# Editing an antibody against an acyl-carrier protein

The starting design was an antibody Fv set against an acidic, largely helical face of an acyl-carrier protein from Bacillaceae.

Target: MAVVIKEAIFTIFAEVLELEENEITFDFSKEEHSEWDSVNSLRLFTNIEEELDVRLDMNAFMNAATIREVVALVEAQQA

Starting design: VH: QVQLQHSGGGLEQPGGSLRISCAASGFTFSRYAMSWVRQAPGKGLQWVSTITKILGRTHYADSVRGRFTVSRDTSKNMVYLQMNSLRVEDTALYYCVKNDFYFDFWGQGTLVTVSS VL: DIQMTQSPATLSVSPGETVTLSCRASQSINNYLAWYRHKAGQAPMILVSGFFGHISGAPARFSGSGYGTEFTLTITSLQSEDFAVYYCLQIYQRPYTFGQGTKVEVK

Modelled complex:
Amino acid sequence: MAVVIKEAIFTIFAEVLELEENEITFDFSKEEHSEWDSVNSLRLFTNIEEELDVRLDMNAFMNAATIREVVALVEAQQA
Amino acid sequence: QVQLQHSGGGLEQPGGSLRISCAASGFTFSRYAMSWVRQAPGKGLQWVSTITKILGRTHYADSVRGRFTVSRDTSKNMVYLQMNSLRVEDTALYYCVKNDFYFDFWGQGTLVTVSS
Amino acid sequence: DIQMTQSPATLSVSPGETVTLSCRASQSINNYLAWYRHKAGQAPMILVSGFFGHISGAPARFSGSGYGTEFTLTITSLQSEDFAVYYCLQIYQRPYTFGQGTKVEVK
């Protein structure tokens, strides 16, 4: 079944960070959003891997600063 | 206190159908994936199925794909396994499992026996 | 499918001993491995994970190590409840697969 990666990532971020989906955009950034802390970064990582059936490089994921960068990482694994 | 309460096991004939279920309590059900793992008599553990928590995606072992359907009802804190076209080799103790990345909490299991 | 192979198949030991159980994956699973204890008549219990390390609520006498394809579980000072079957599990790739188990029994 095909999954629209952007929409899935937005849903996962909203659920894990406990925000409304309208608060989630490509430019949502770790620097500007304290909800995206180190504990929640790990939760995002494990949830993205579990929900989307991908394996991500942990260092690359932890260095991503925006959701746009996270989407790019996931899309690269879906090739 | 995490609890996973099983129901619906029993005896069926090959080709028959059975639905087993698991009632969850003591945790926020919607925040965890749920899995089924089984153990045939004298055998080891075998993953059967998973339903994810956010997107609700379902996954199956090859031996059951097309015959078993996992589902959940978040409003009732229930997870189900619909087992169709049962085979003798489906005979096993079926565990309901709370997933937190790994299989972190298991129910006591329900026995499904498939024989003529 | 990733095959998980455990050794030894059976281990006969006395209470208070320290033992090491092995698990080998047929291909790299990084650290996506967990160990379980399964006592007869009870639900399996998670003991240690590679990804998270220590599991809250699991006894401190259990420790795991390994990365890639070779993994060990060490049990220091075996207790009476540790005479059971132990399984390793990989979650790196579906289908998720268990090793065949190591039975730890009293000598």
């Amino acid at each position: 079944m095909a999954v629209v990666i952007k929409e899935a990532i937005f849903t996962i971020f909203a659920e894990v960070l406990e925000l409304e989906e309208n608060e989630i955009t490509f430019d949502f950034s770790k620097e500007e959003h304290s909800e995206w802390d180190s504990v929640n970064s790990l939760r995002l990582f494990t949830n993205i891997e579990e929900e989307l059936d991908v394996r991500l490089d942990m260092n690359a994921f932890m260095n991503a600063a925006t959701i746009r960068e996270v989407v790019a990482l996931v899309e690269a694994q879906q090739a | 206190q995490v609890q996973l309460q099983h129901s619906g096991g029993g005896l069926e004939q090959p080709g028959g159908s059975l639905r087993i279920s698991c009632a969850a309590s003591g945790f926020t059900f919607s925040r965890y994936a749920m899995s089924w793992v089984r153990q045939a008599p004298g055998k080891g553990l075998q993953w059967v199925s998973t339903i994810t928590k956010i997107l609700g995606r379902t996954h199956y072992a090859d031996s059951v794909r097309g015959r078993f359907t996992v589902s959940r009802d978040t409003s009732k804190n229930m997870v189900y396994l619909q087992m169709n076209s049962l085979r003798v080799e489906d005979t096993a103790l079926y565990y309901c499992v709370k997933n937190d990345f790994y299989f972190d909490f298991w129910g006591q299991g329900t026995l499904v026996t498939v024989s003529s | 499918d990733i095959q998980m192979t455990q050794s030894p198949a059976t281990l006969s030991v006395s209470p208070g001993e320290t033992v090491t159980l092995s698990c080998r994956a047929s291909q790299s699973i990084n650290n996506y491995l967990a160990w379980y204890r399964h006592k007869a008549g009870q639900a399996p219990m998670i003991l240690v994970s590679g990804f998270f390390g220590h599991i809250s609520g699991a006894p401190a006498r259990f420790s795991g190590s390994g990365y890639g394809t070779e993994f060990t579980l060490t049990i220091t000072s075996l207790q009476s409840e540790d005479f059971a079957v132990y399984y390793c599990l990989q979650i790196y790739q579906r289908p998720y697969t268990f090793g065949q188990g190591t039975k730890v029994e009293v000598k």

Residues are numbered sequentially along each chain. All structures and outcomes here are a model's predictions, not laboratory measurements.

The heavy-chain CDR-H2 loop gathered around target E51, hydrogen bonding to it through backbone and side chains. Light-chain F51 and F52 covered a patch formed by target L42, F45, T46 and M58, while light-chain CDR-L3 reached the target loop carrying D53 and R55.

## Round 1: heavy-chain K53N and I54V, light-chain Y32L

Heavy-chain K53 bonded to target N47, E50 and E51, and I54 rested against target I12, E15, N47 and E51. Light-chain Y32 hydrogen bonded to target E49 and leaned on R55.

Judged against the running best, the trio greatly diminished predicted binding. The binder shifted: N53 kept only a backbone bond to target E51, V54 lay against T11 and E51, and L32 met L42. Lost polar contacts may have mattered, though no edit can be singled out.

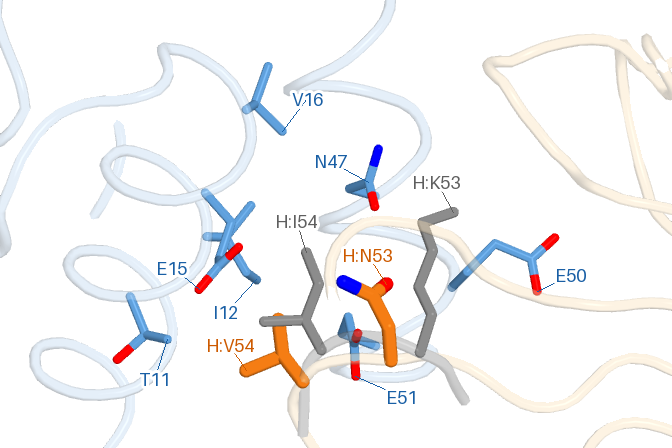
Heavy-chain K53N and I54V near target T11, I12, E15, N47, E50 and E51, with old side chains gray, new ones orange and the target blue. Throughout, dashed lines are the polar contacts of just the one model drawn; a bond that most other predictions lack is treated as absent in the text.

## Round 2: heavy-chain R31L, light-chain Y92L

Heavy-chain R31 formed a salt bridge with target E18. Light-chain Y92 lay against target R55 and bonded to it through the backbone.

With these edits, predicted binding was flat. L31 traded the salt bridge for packing on target E15, and L92 preserved both interactions with R55, which apparently needed no aromatic ring. Neither edit was kept.

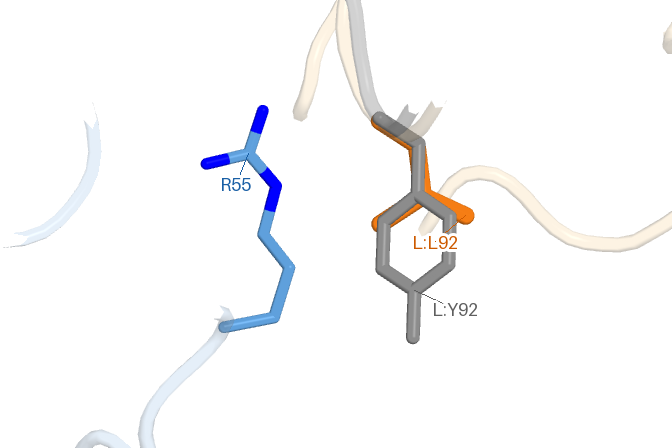
Light-chain Y92L beside target R55.

## Round 3: heavy-chain F101R

Heavy-chain F101 rested on target T46.

The model marked this as probably a neutral change, and it was dropped. Arginine still reached T46 and added a salt bridge to target E49, while light-chain F52 lost touch with T46. The cost of stripping water from the charges may have offset their attraction.

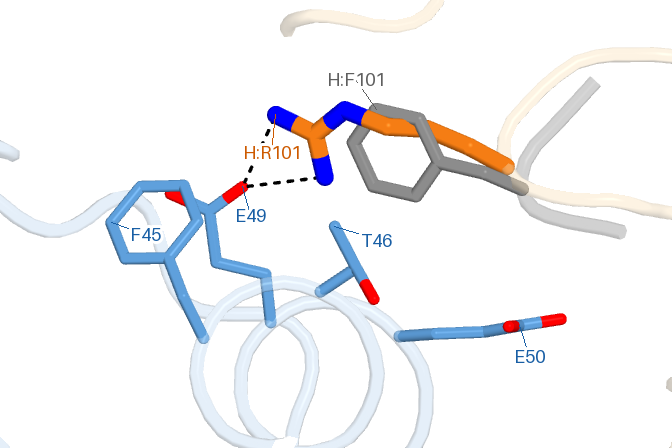
Heavy-chain F101R with target F45, T46, E49 and E50.

## Round 4: heavy-chain A33D

Heavy-chain A33 only grazed target E50.

Carrying A33D, the binder was expected to attach about as firmly, so alanine stayed. The aspartate sat near the like charges of target E50 and E51, but new contacts between heavy-chain F101 and E50 perhaps compensated.

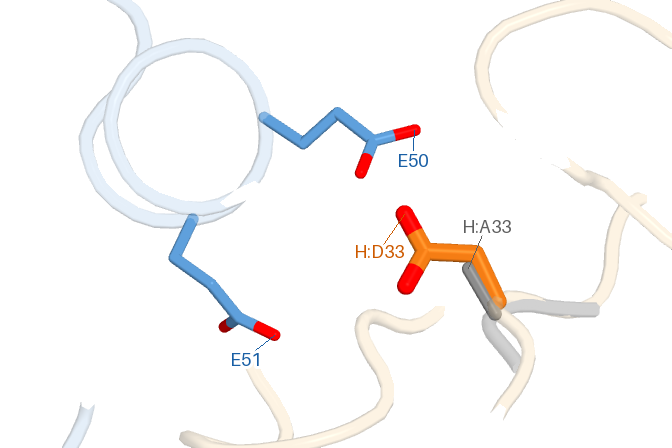
Heavy-chain A33D near target E50 and E51.

## Round 5: light-chain Y32V and Y92I

Both tyrosines touched target R55, and Y32 also hydrogen bonded to target E49.

The predicted binding call was a large loss. The binder moved, leaving V32 brushing target L42 and I92 on M58, and heavy-chain K53 lost its bonds to target N47 and E50. Position 92 had tolerated leucine, so suspicion fell on Y32V, although branched isoleucine could also have contributed.

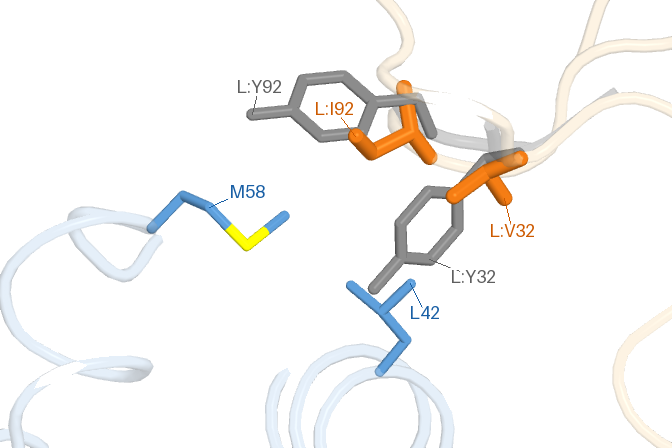
Light-chain Y32V and Y92I with target L42 and M58, the old binder overlaid on the new pose.

## Round 6: heavy-chain G56L

Heavy-chain G56, in CDR-H2, made only glancing contact with target E51.

Introducing leucine was predicted to improve binding, and this design became the running best. L56 hardly touched E51 either, so the contacts offered no explanation. Replacing a flexible glycine may have steadied the loop.

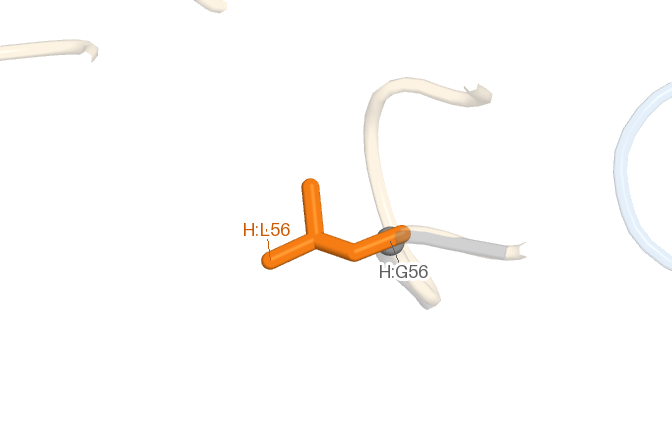
Heavy-chain G56L, with no target residue close enough to draw.

## Round 7: heavy-chain L55M, light-chain Y32W

Heavy-chain L55 touched target T11 and E51, with a backbone bond to the latter. Light-chain Y32 held target E49 and R55.

Against the new running best, the pair sharply reduced predicted binding. M55 kept the backbone bond and reached target A8. In a shifted pose, W32 occupied target L42, F45, T46 and M58, while light-chain F51 lost F45 and T46. Tryptophan may have competed for that patch while abandoning E49.

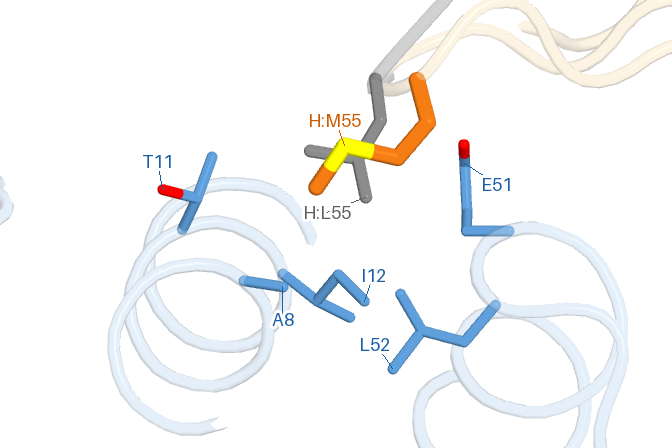
Heavy-chain L55M among target A8, T11, I12, E51 and L52.

## Round 8: light-chain H54P

Light-chain H54, in CDR-L2, had no lasting contact with the target.

Predicted binding stayed level, and the edit was set aside. Proline made no steady contact either, consistent with a position outside the interface.

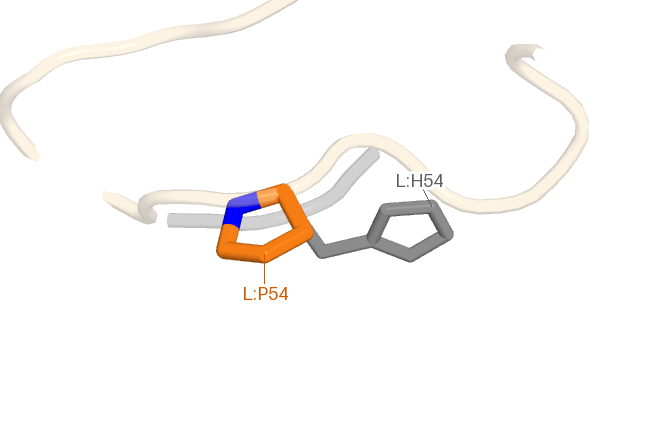
Light-chain H54P, with no target residue within drawing range.

## Round 9: heavy-chain I54K, light-chain F51G and R94H

Heavy-chain I54 lay against target I12, E15 and E51. Light-chain F51 covered target L42, F45, T46 and M58, and R94 formed a salt bridge with target D53.

The model rated this probably a much worse binder. K54 gained a salt bridge to target E15 but left I12, and H94 made only a hydrogen bond to D53. G51 lost contact altogether, though neighboring F52 picked up target F45 and M58. Reduced hydrophobic burial was a plausible cause.

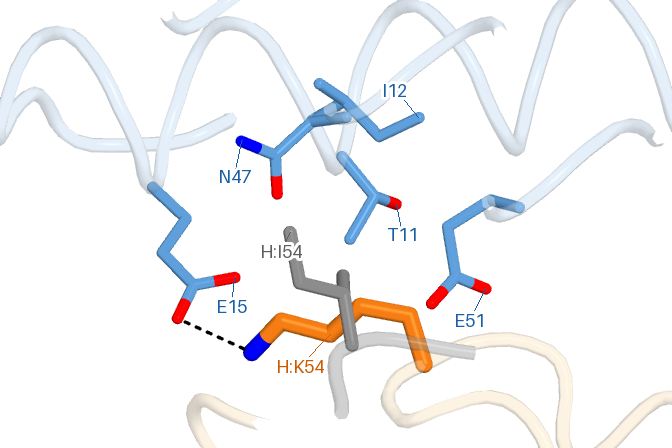
Heavy-chain I54K with target T11, I12, E15, N47 and E51.

## Round 10: heavy-chain N99T, light-chain L33V and H54P

Heavy-chain N99 skimmed target E50, while light-chain L33 and H54 made no steady target contact.

Carrying these edits, the binder was predicted to attach more firmly, and all were carried forward. Their own contacts were unchanged, but heavy-chain F101 gained a backbone bond to target E50, and heavy-chain D100 approached that same acid despite their like charges. H54P alone had been neutral, suggesting that the other edits, or the combination, adjusted the loops.

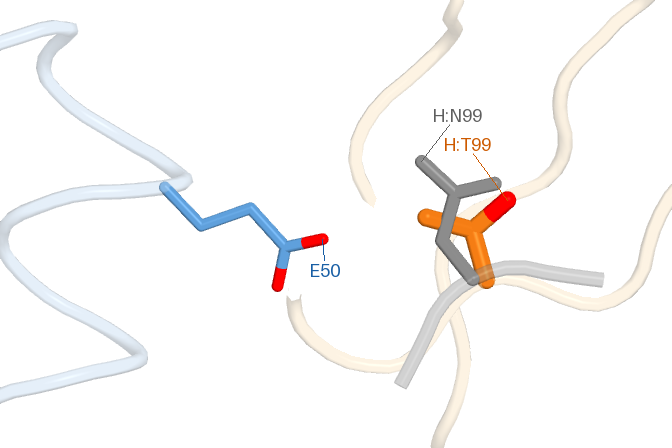
Heavy-chain N99T near target E50.

## Round 11: heavy-chain K53Y, light-chain Y32N

Heavy-chain K53 bonded to target N47 and E51 and paired with E50. Light-chain Y32 bonded to target E49 and lay along R55.

The computed verdict was a large loss of binding. Y53 retained the bonds to N47 and E51 but could not form the salt bridge, and N32 fell out of contact. Either loss could have been responsible.

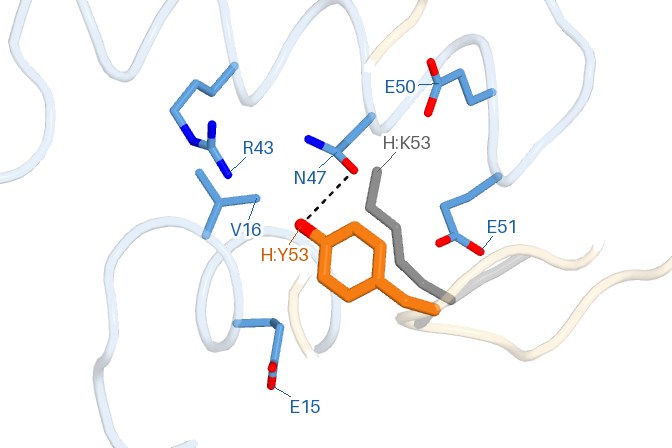
Heavy-chain K53Y with target E15, R43, N47, E50 and E51.

## Round 12: heavy-chain T52R and I54N

Heavy-chain T52 hydrogen bonded to target E51. I54 nestled against target T11, I12, E15 and E51, its backbone also bonding to E51.

Introducing the pair was expected to weaken binding greatly. R52 reached target D53 and the backbone of E50, but the hydrogen bonds from heavy-chain positions 52, 54 and 55 to E51 disappeared. A new salt bridge apparently could not replace that network.

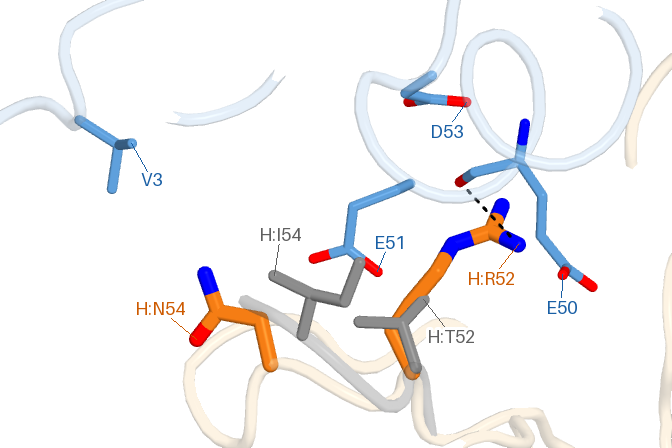
Heavy-chain T52R and I54N with target E50, E51 and D53, the old binder overlaid on the new pose.

## Round 13: heavy-chain L56G, light-chain Y32L

Heavy-chain L56 grazed target E51, and light-chain Y32 still engaged target E49 and R55.

Relative to the running best, these edits strongly diminished predicted binding. G56 remained marginal, and L32 found no steady partner. Undoing round 6 probably cost something, and losing the tyrosine's contacts likely added to it.

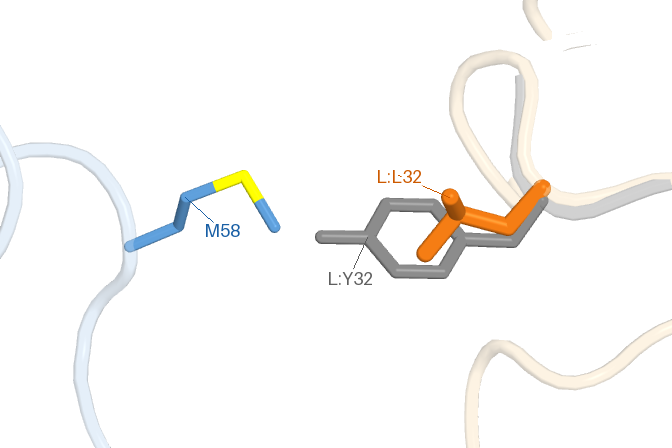
Light-chain Y32L with target M58, the old binder overlaid on the new pose.

## Round 14: light-chain I91L and Y96R

Light-chain I91 made a backbone bond to target R55, which light-chain Y96 only brushed.

Predicted binding went up, making this the running best. Neither new residue held a steady target contact. Instead, heavy-chain H59 settled on target D53, heavy-chain F101 on E50, and light-chain F52 on R43. The benefit seemed indirect, perhaps from loop repacking or added positive charge near an acidic target.

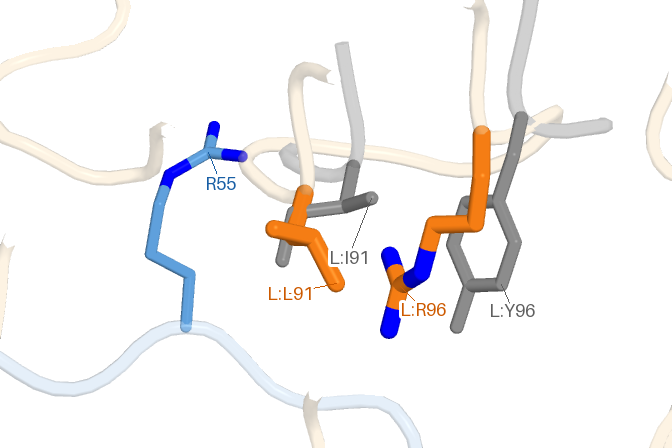
Light-chain I91L and Y96R near target R55.

## Round 15: heavy-chain I54W

Heavy-chain I54 now lay against target A8, T11, I12 and E51.

The model judged this probably a far weaker binder. W54 kept target I12 and E51 but exchanged A8 and T11 for E15, V16 and N47. Heavy-chain K53 switched its salt bridge from target E15 to E50 and E51, and heavy-chain L55 left target V4. The site seemed to reward isoleucine's particular shape over sheer bulk.

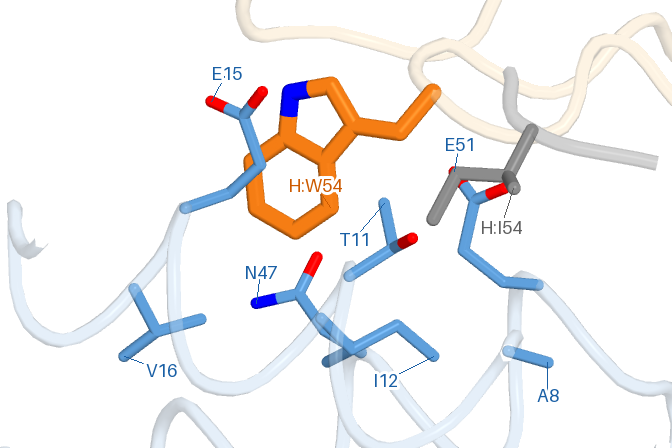
Heavy-chain I54W among target A8, T11, I12, E15, V16, N47 and E51.

## The best design

The round 14 design was best overall, with a confidently modelled interface and far better predicted binding than the start. It carried heavy-chain G56L and N99T, plus light-chain L33V, H54P, I91L and Y96R.

Final design: VH: QVQLQHSGGGLEQPGGSLRISCAASGFTFSRYAMSWVRQAPGKGLQWVSTITKILLRTHYADSVRGRFTVSRDTSKNMVYLQMNSLRVEDTALYYCVKTDFYFDFWGQGTLVTVSS VL: DIQMTQSPATLSVSPGETVTLSCRASQSINNYVAWYRHKAGQAPMILVSGFFGPISGAPARFSGSGYGTEFTLTITSLQSEDFAVYYCLQLYQRPRTFGQGTKVEVK

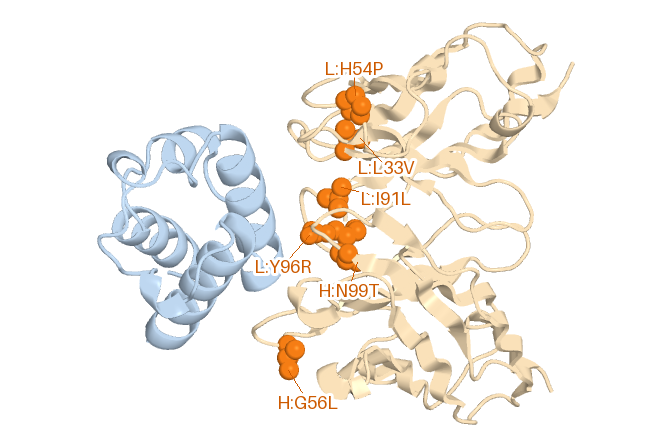
The final complex, with the target pale blue, the binder pale orange and changed side chains as orange spheres.

## What this target wants

The predictions favored a heavy-chain CDR-H2 that holds target E51: a small hydrogen-bonding T52, a positive K53 near the target's glutamates, and aliphatic I54 and L55 against the helix bearing target A8. Every design that replaced I54 fared far worse, though only tryptophan was tested alone.

On the light chain, they favored tyrosine at 32, whose ring and hydroxyl both engage target E49. Every replacement accompanied a large predicted loss, always alongside other edits. The best design also kept aromatic F51 and F52 over the target's L42–T46 stretch, Y92 at target R55, and positive R94 opposite target D53.

The predictions argued against trading these fitted contacts for extra bulk or a new salt bridge. The gains came from positions that touched the target lightly, if at all, and may have helped position the loops that did.